# Point mutations in a nanobody against a DUF2750 domain-containing protein

The starting design was a 115-residue nanobody (VHH) modelled against a DUF2750 domain-containing protein from Streptomycetaceae, where it lay across several strands and their adjoining loops.

Target sequence: MGSSFYVHADSRDGGPAWAFTRAELAAALTAHWPGASVADSVEGWAEILVEVEPGQWAELSYNLRGRAFSFEDREPWSAPLTVLHTVLRDLAPDVPVVWWPDFDAVLEPFDLAADLSAVLDAFGA

Starting nanobody: QLQLVESGGGLVQAGGSMRLSCAASRNIDVAYMGWHRQAPGKQRELVAKIVFGRTDYADSVKGRFTISRDNTKNTVYLQMNSLKVEDTAVYYCAALDSRTYRFYWGQGTQVTVSS

All structures and binding outcomes were computed, not measured. Residues are numbered sequentially along each chain, not by an antibody scheme.

In the binder's CDR2, F52 rested against target W45, N63, G66 and A68, while K49 and R54 formed salt bridges with target D102 and E47, respectively. Binder Y32, L96 and F103 gathered around target W100, and binder Y101 lay against target H8, S11 and R12. Both chains have a phenylalanine at position 103. Each variant was made from the incumbent, the best design up to that point, and compared with it.

(1) When F52M was introduced in CDR2, the predicted complex was weaker. Methionine reached the same four target residues but lost the backbone hydrogen bond to target W45. The salt bridge from binder R102 to target D13 also disappeared, as did the contact of binder F103 with target L107. A flexible chain may fill this site less well than a flat ring. The starting design remained the incumbent.

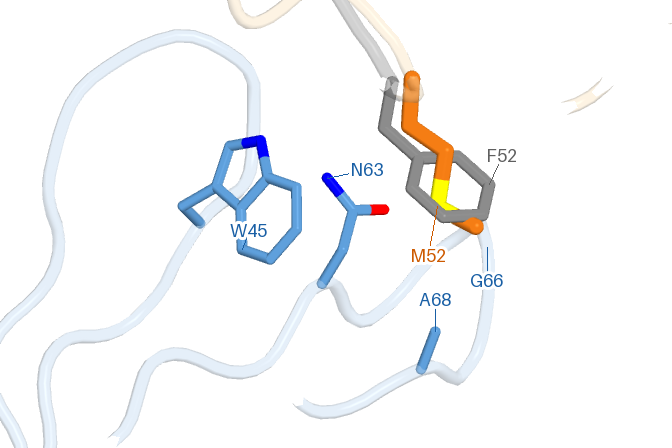
F52M beside target W45, N63, G66 and A68, with the old side chain in gray, the new one in orange and target residues in blue. Here and below, any dashes link polar atoms that lie close in one sampled model; the discussion ignores those that don't recur across predictions.

(2) The modelled interaction between the target and the Y32W variant was essentially unaffected. In CDR1, tyrosine had touched only target W100, whereas tryptophan also reached Y6 and D102. Binder F52 meanwhile lost contact with target A68. The larger ring brought no evident net gain and was not kept.

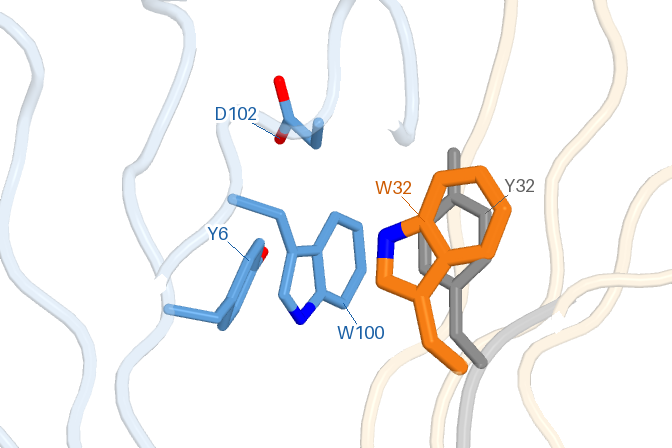
Y32W with target Y6, W100 and D102.

(3) The interface after F52Y was predicted to be about as stable as before. Tyrosine preserved the backbone hydrogen bond to target W45 and the packing on W45, N63 and G66, though not A68. Binder Y32 gained a hydrogen bond to the backbone of target D102. Set beside methionine, this suggested that the aromatic ring mattered and a hydroxyl was tolerated. The incumbent stood.

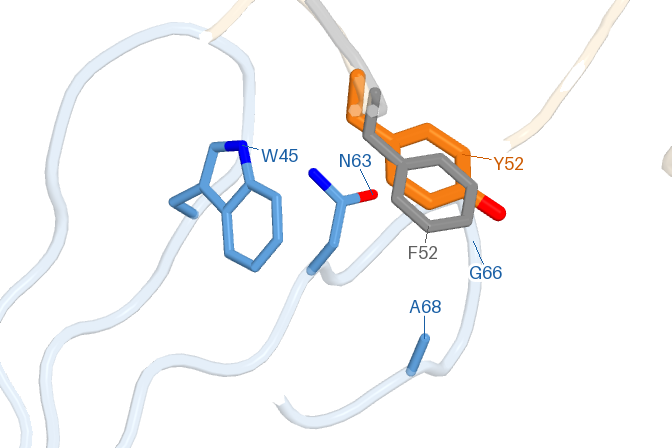
F52Y with target W45, N63, G66 and A68.

(4) Under D56Y, predicted affinity went down. This CDR2 aspartate had lain against target M1, but the variant could not be placed reliably, leaving its contacts unknown. A small acidic residue may suit the target's amino terminus better than a bulky neutral one. The mutation was dropped.

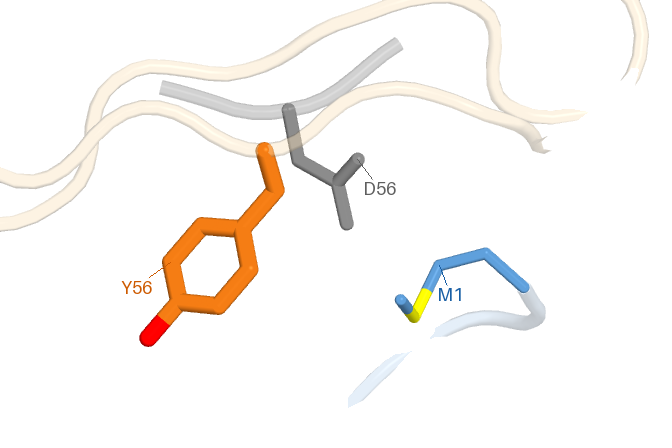
D56Y with target M1.

(5) When F52S was introduced, the computed complex was far weaker, and no dependable binding arrangement emerged. Serine is small and polar, and presumably could not replace the ring's broad contact with target W45 and its neighbours. Binder F52 was retained.

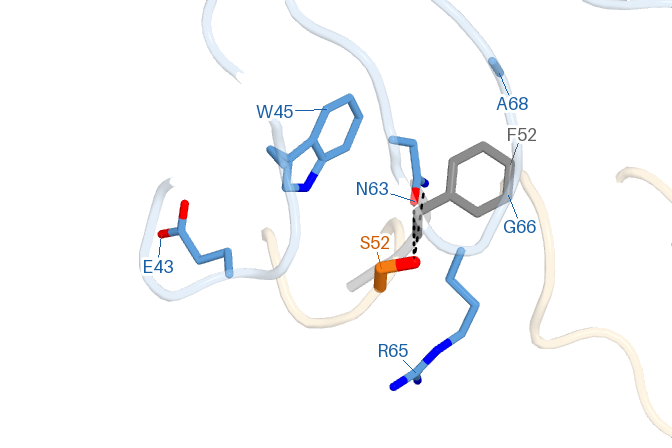
F52S with target E43, W45, N63, R65, G66 and A68.

(6) The predicted interaction between the target and the G53V variant suffered. The CDR2 glycine had only grazed target E43. Valine packed against that residue, but binder F52 lost target A68. A side chain here may crowd the site or restrict a backbone shape that glycine allows. The incumbent was unchanged.

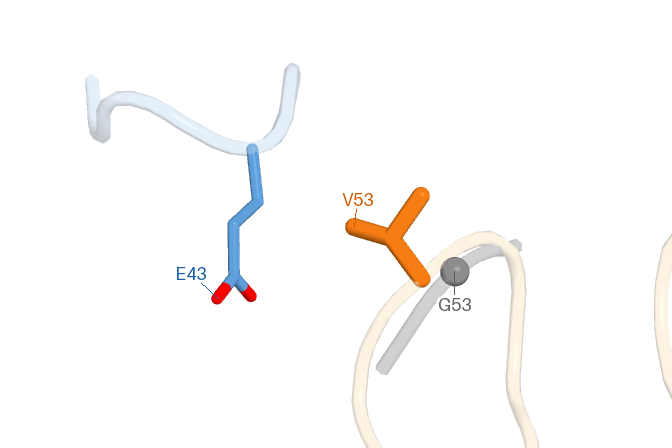
G53V with target E43.

(7) The interface after F52I was expected to be much less stable, and its geometry was uncertain. Isoleucine is hydrophobic, but it branches near the backbone and offers target W45 no flat face. Hydrophobicity alone therefore seemed insufficient, and phenylalanine stayed.

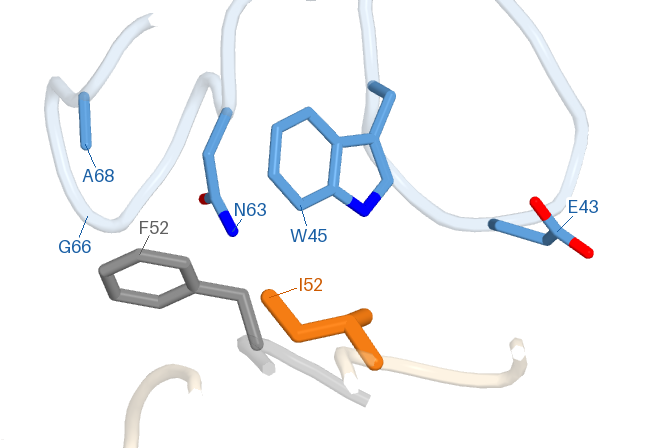
F52I with target E43, W45, N63, G66 and A68.

(8) Under G53R, computed affinity fell steeply. Although arginine could in principle pair with nearby target E43, the variant yielded no trustworthy model of the complex. Together with valine, this pointed to a need for glycine's small size or flexibility, and glycine was kept.

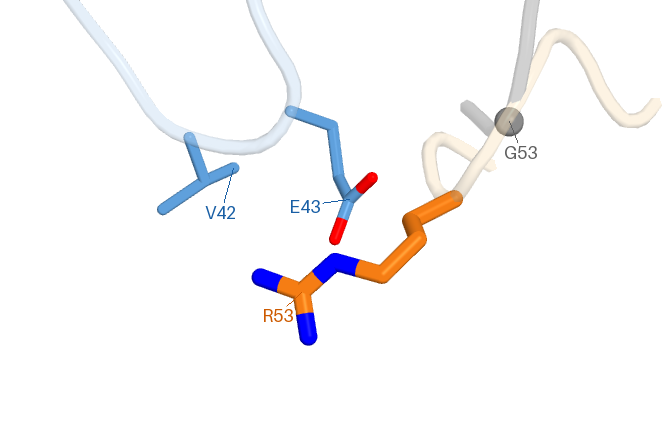
G53R with target V42 and E43.

(9) When F103L was introduced in the binder's CDR3, the modelled complex was weaker. Phenylalanine had spanned target W100, A105 and L107, whereas leucine met only D104. Binder Y101 also lost target S11, and binder R102 its salt bridge to target D13. The smaller side chain apparently could not cover this hydrophobic patch, and it was not adopted.

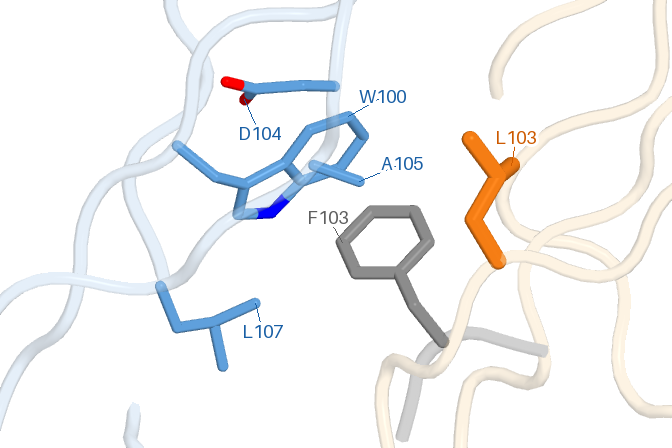
Binder F103L with target W100, D104, A105 and L107.

(10) The interaction between the target and the K49R variant was predicted to suffer. In CDR2, lysine had combined packing on target M1, a hydrogen bond to Y6 and a salt bridge with D102. The arginine variant could not be positioned with confidence. Because the charge was conserved, the broader guanidinium group was a plausible cause. Lysine remained.

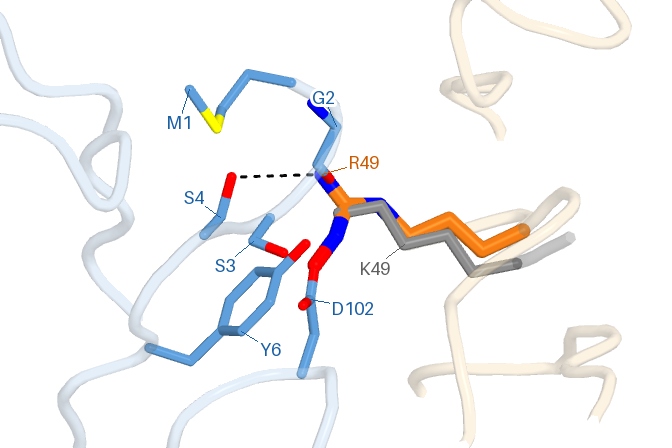
K49R with target M1, S4, Y6 and D102.

(11) The modelled interface after D56N was less stable. Unlike aspartate, asparagine held no lasting contact with target M1. Binder K49 and L96 gained packing on target D102 and H8, respectively, while binder Y101 lost target R12. Since a similarly sized neutral residue fared poorly, as tyrosine had, the negative charge probably mattered. The incumbent stood.

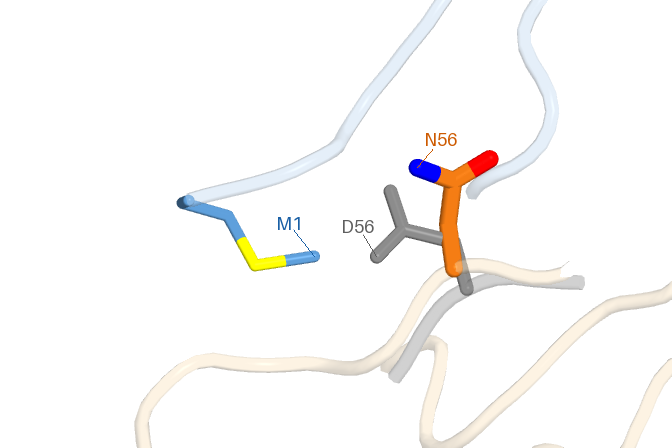
D56N with target M1.

(12) Under R99E, predicted affinity held roughly steady. Neither residue at this CDR3 position made a persistent contact with the target, which may explain why charge reversal was tolerated. Binder Y101 lost target R12 without evident cost. The mutation was not carried forward.

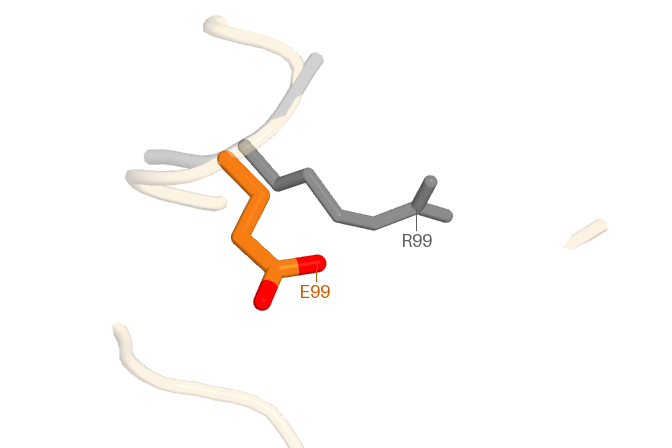
R99E, with no target residue near enough to be drawn.

(13) When Y101L was introduced in CDR3, the predicted complex was far tighter. Leucine kept target H8 and R12 and exchanged the polar S11 for the hydrophobic L107. Elsewhere, binder Y32 gained packing on target Y6, binder R54 a hydrogen bond to target S70, and binder R99 a backbone hydrogen bond to target S11. Binder F52, D59 and R102 lost their respective links to target A68, M1 and D13. A compact nonpolar side chain may have fitted better beside target L107 and let the surrounding loops settle. This variant became the incumbent.

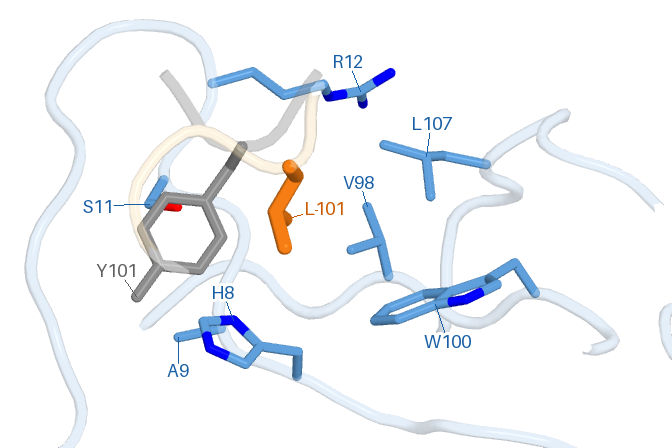
Y101L with target H8, S11, R12, W100 and L107.

(14) The computed interaction between the target and the Y32F variant benefited. In the incumbent, tyrosine had packed only on target Y6, whereas phenylalanine met target Y6, W100 and F103. Binder A94 also reached target F103, although binder R69 came near the similarly charged target R65. Removing the hydroxyl probably made the ring easier to bury among these aromatic residues. The mutation was carried forward with Y101L.

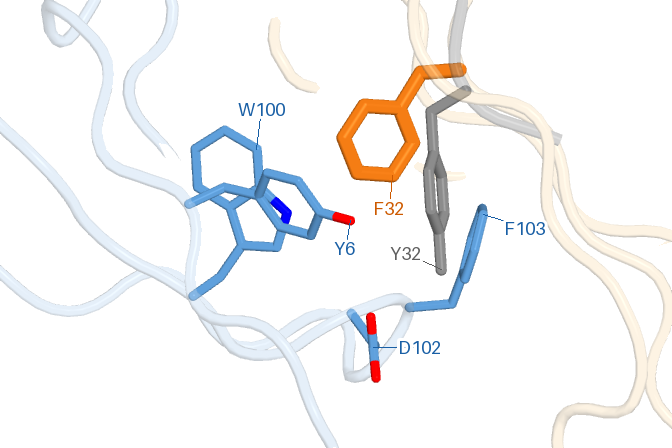
Y32F with target Y6, W100, D102 and F103.

(15) The interface after A31D was predicted to be more stable. The CDR1 alanine had scarcely reached target R65, while aspartate formed a salt bridge with it, and no other contacts changed. The added negative charge may also have offset the proximity of binder R69 to that arginine. A31D joined the incumbent.

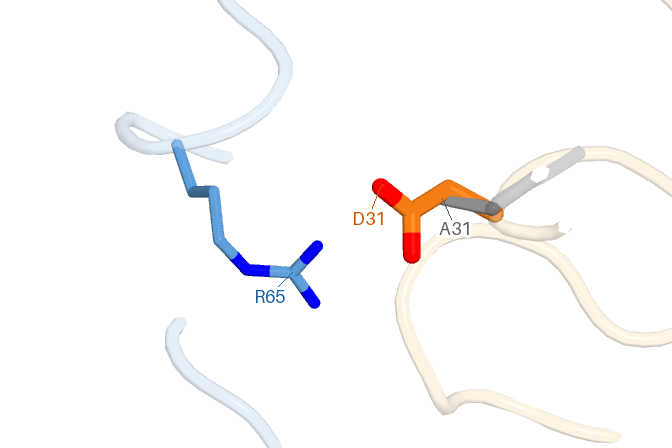
A31D with target R65.

(16) Under F32Y, which restored the original tyrosine, predicted affinity went down sharply. The ring still touched target Y6, W100 and F103 and added a hydrogen bond to W100, while binder K49 gained packing on target D102. These contacts did not explain the loss. One possibility was that burying the hydroxyl cost more than its hydrogen bond returned, consistent with the earlier gain from removing it. Phenylalanine was retained.

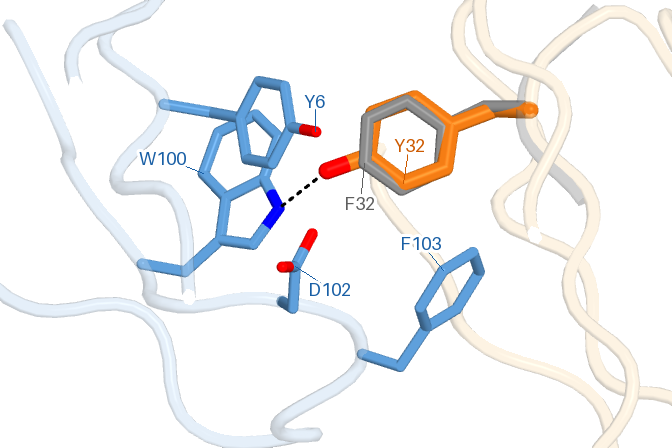
F32Y with target Y6, W100, D102 and F103.

The best design overall was A31D/Y32F/Y101L. It was predicted to bind far better than the starting nanobody, and its interface was modelled with confidence.

Final nanobody: QLQLVESGGGLVQAGGSMRLSCAASRNIDVDFMGWHRQAPGKQRELVAKIVFGRTDYADSVKGRFTISRDNTKNTVYLQMNSLKVEDTAVYYCAALDSRTLRFYWGQGTQVTVSS

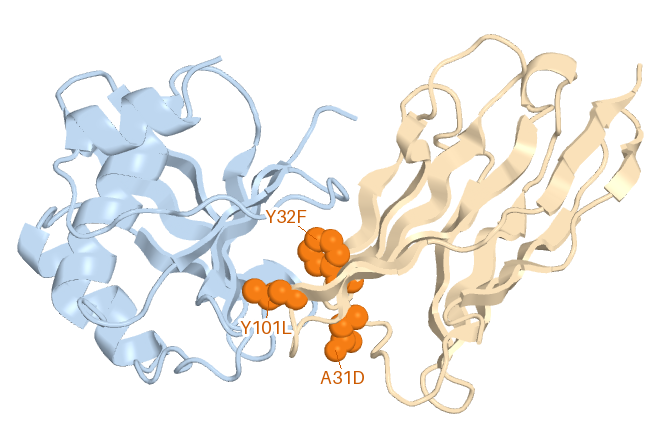
The whole final complex, with the target in pale blue, the binder in pale orange and the A31D/Y32F/Y101L side chains as orange spheres.

Taken together, the predictions favored a binder that covered the target's Y6, W100, F103 and L107 with nonpolar side chains. On the binder, this meant phenylalanine at 32, leucine at 101 and phenylalanine at 103. They also favored an aromatic ring at binder position 52, either phenylalanine or tyrosine, against target W45, followed by glycine at 53. Around these, the preferred charged residues were aspartate at 31 facing target R65, lysine at 49 facing target D102, and aspartate at 56 beside target M1. Binder R54 paired with target E47 in both the starting and final designs but was never varied.

The predictions disfavored nonaromatic residues at binder positions 52 and 103, added bulk at 53, arginine at 49 and neutral replacements at 56. Tyrosine was the poorer choice at 101 and, with leucine in place there, at 32. Additional contacts alone did not ensure better predicted binding, which appeared to depend more on matching each side chain's shape and polarity to its site.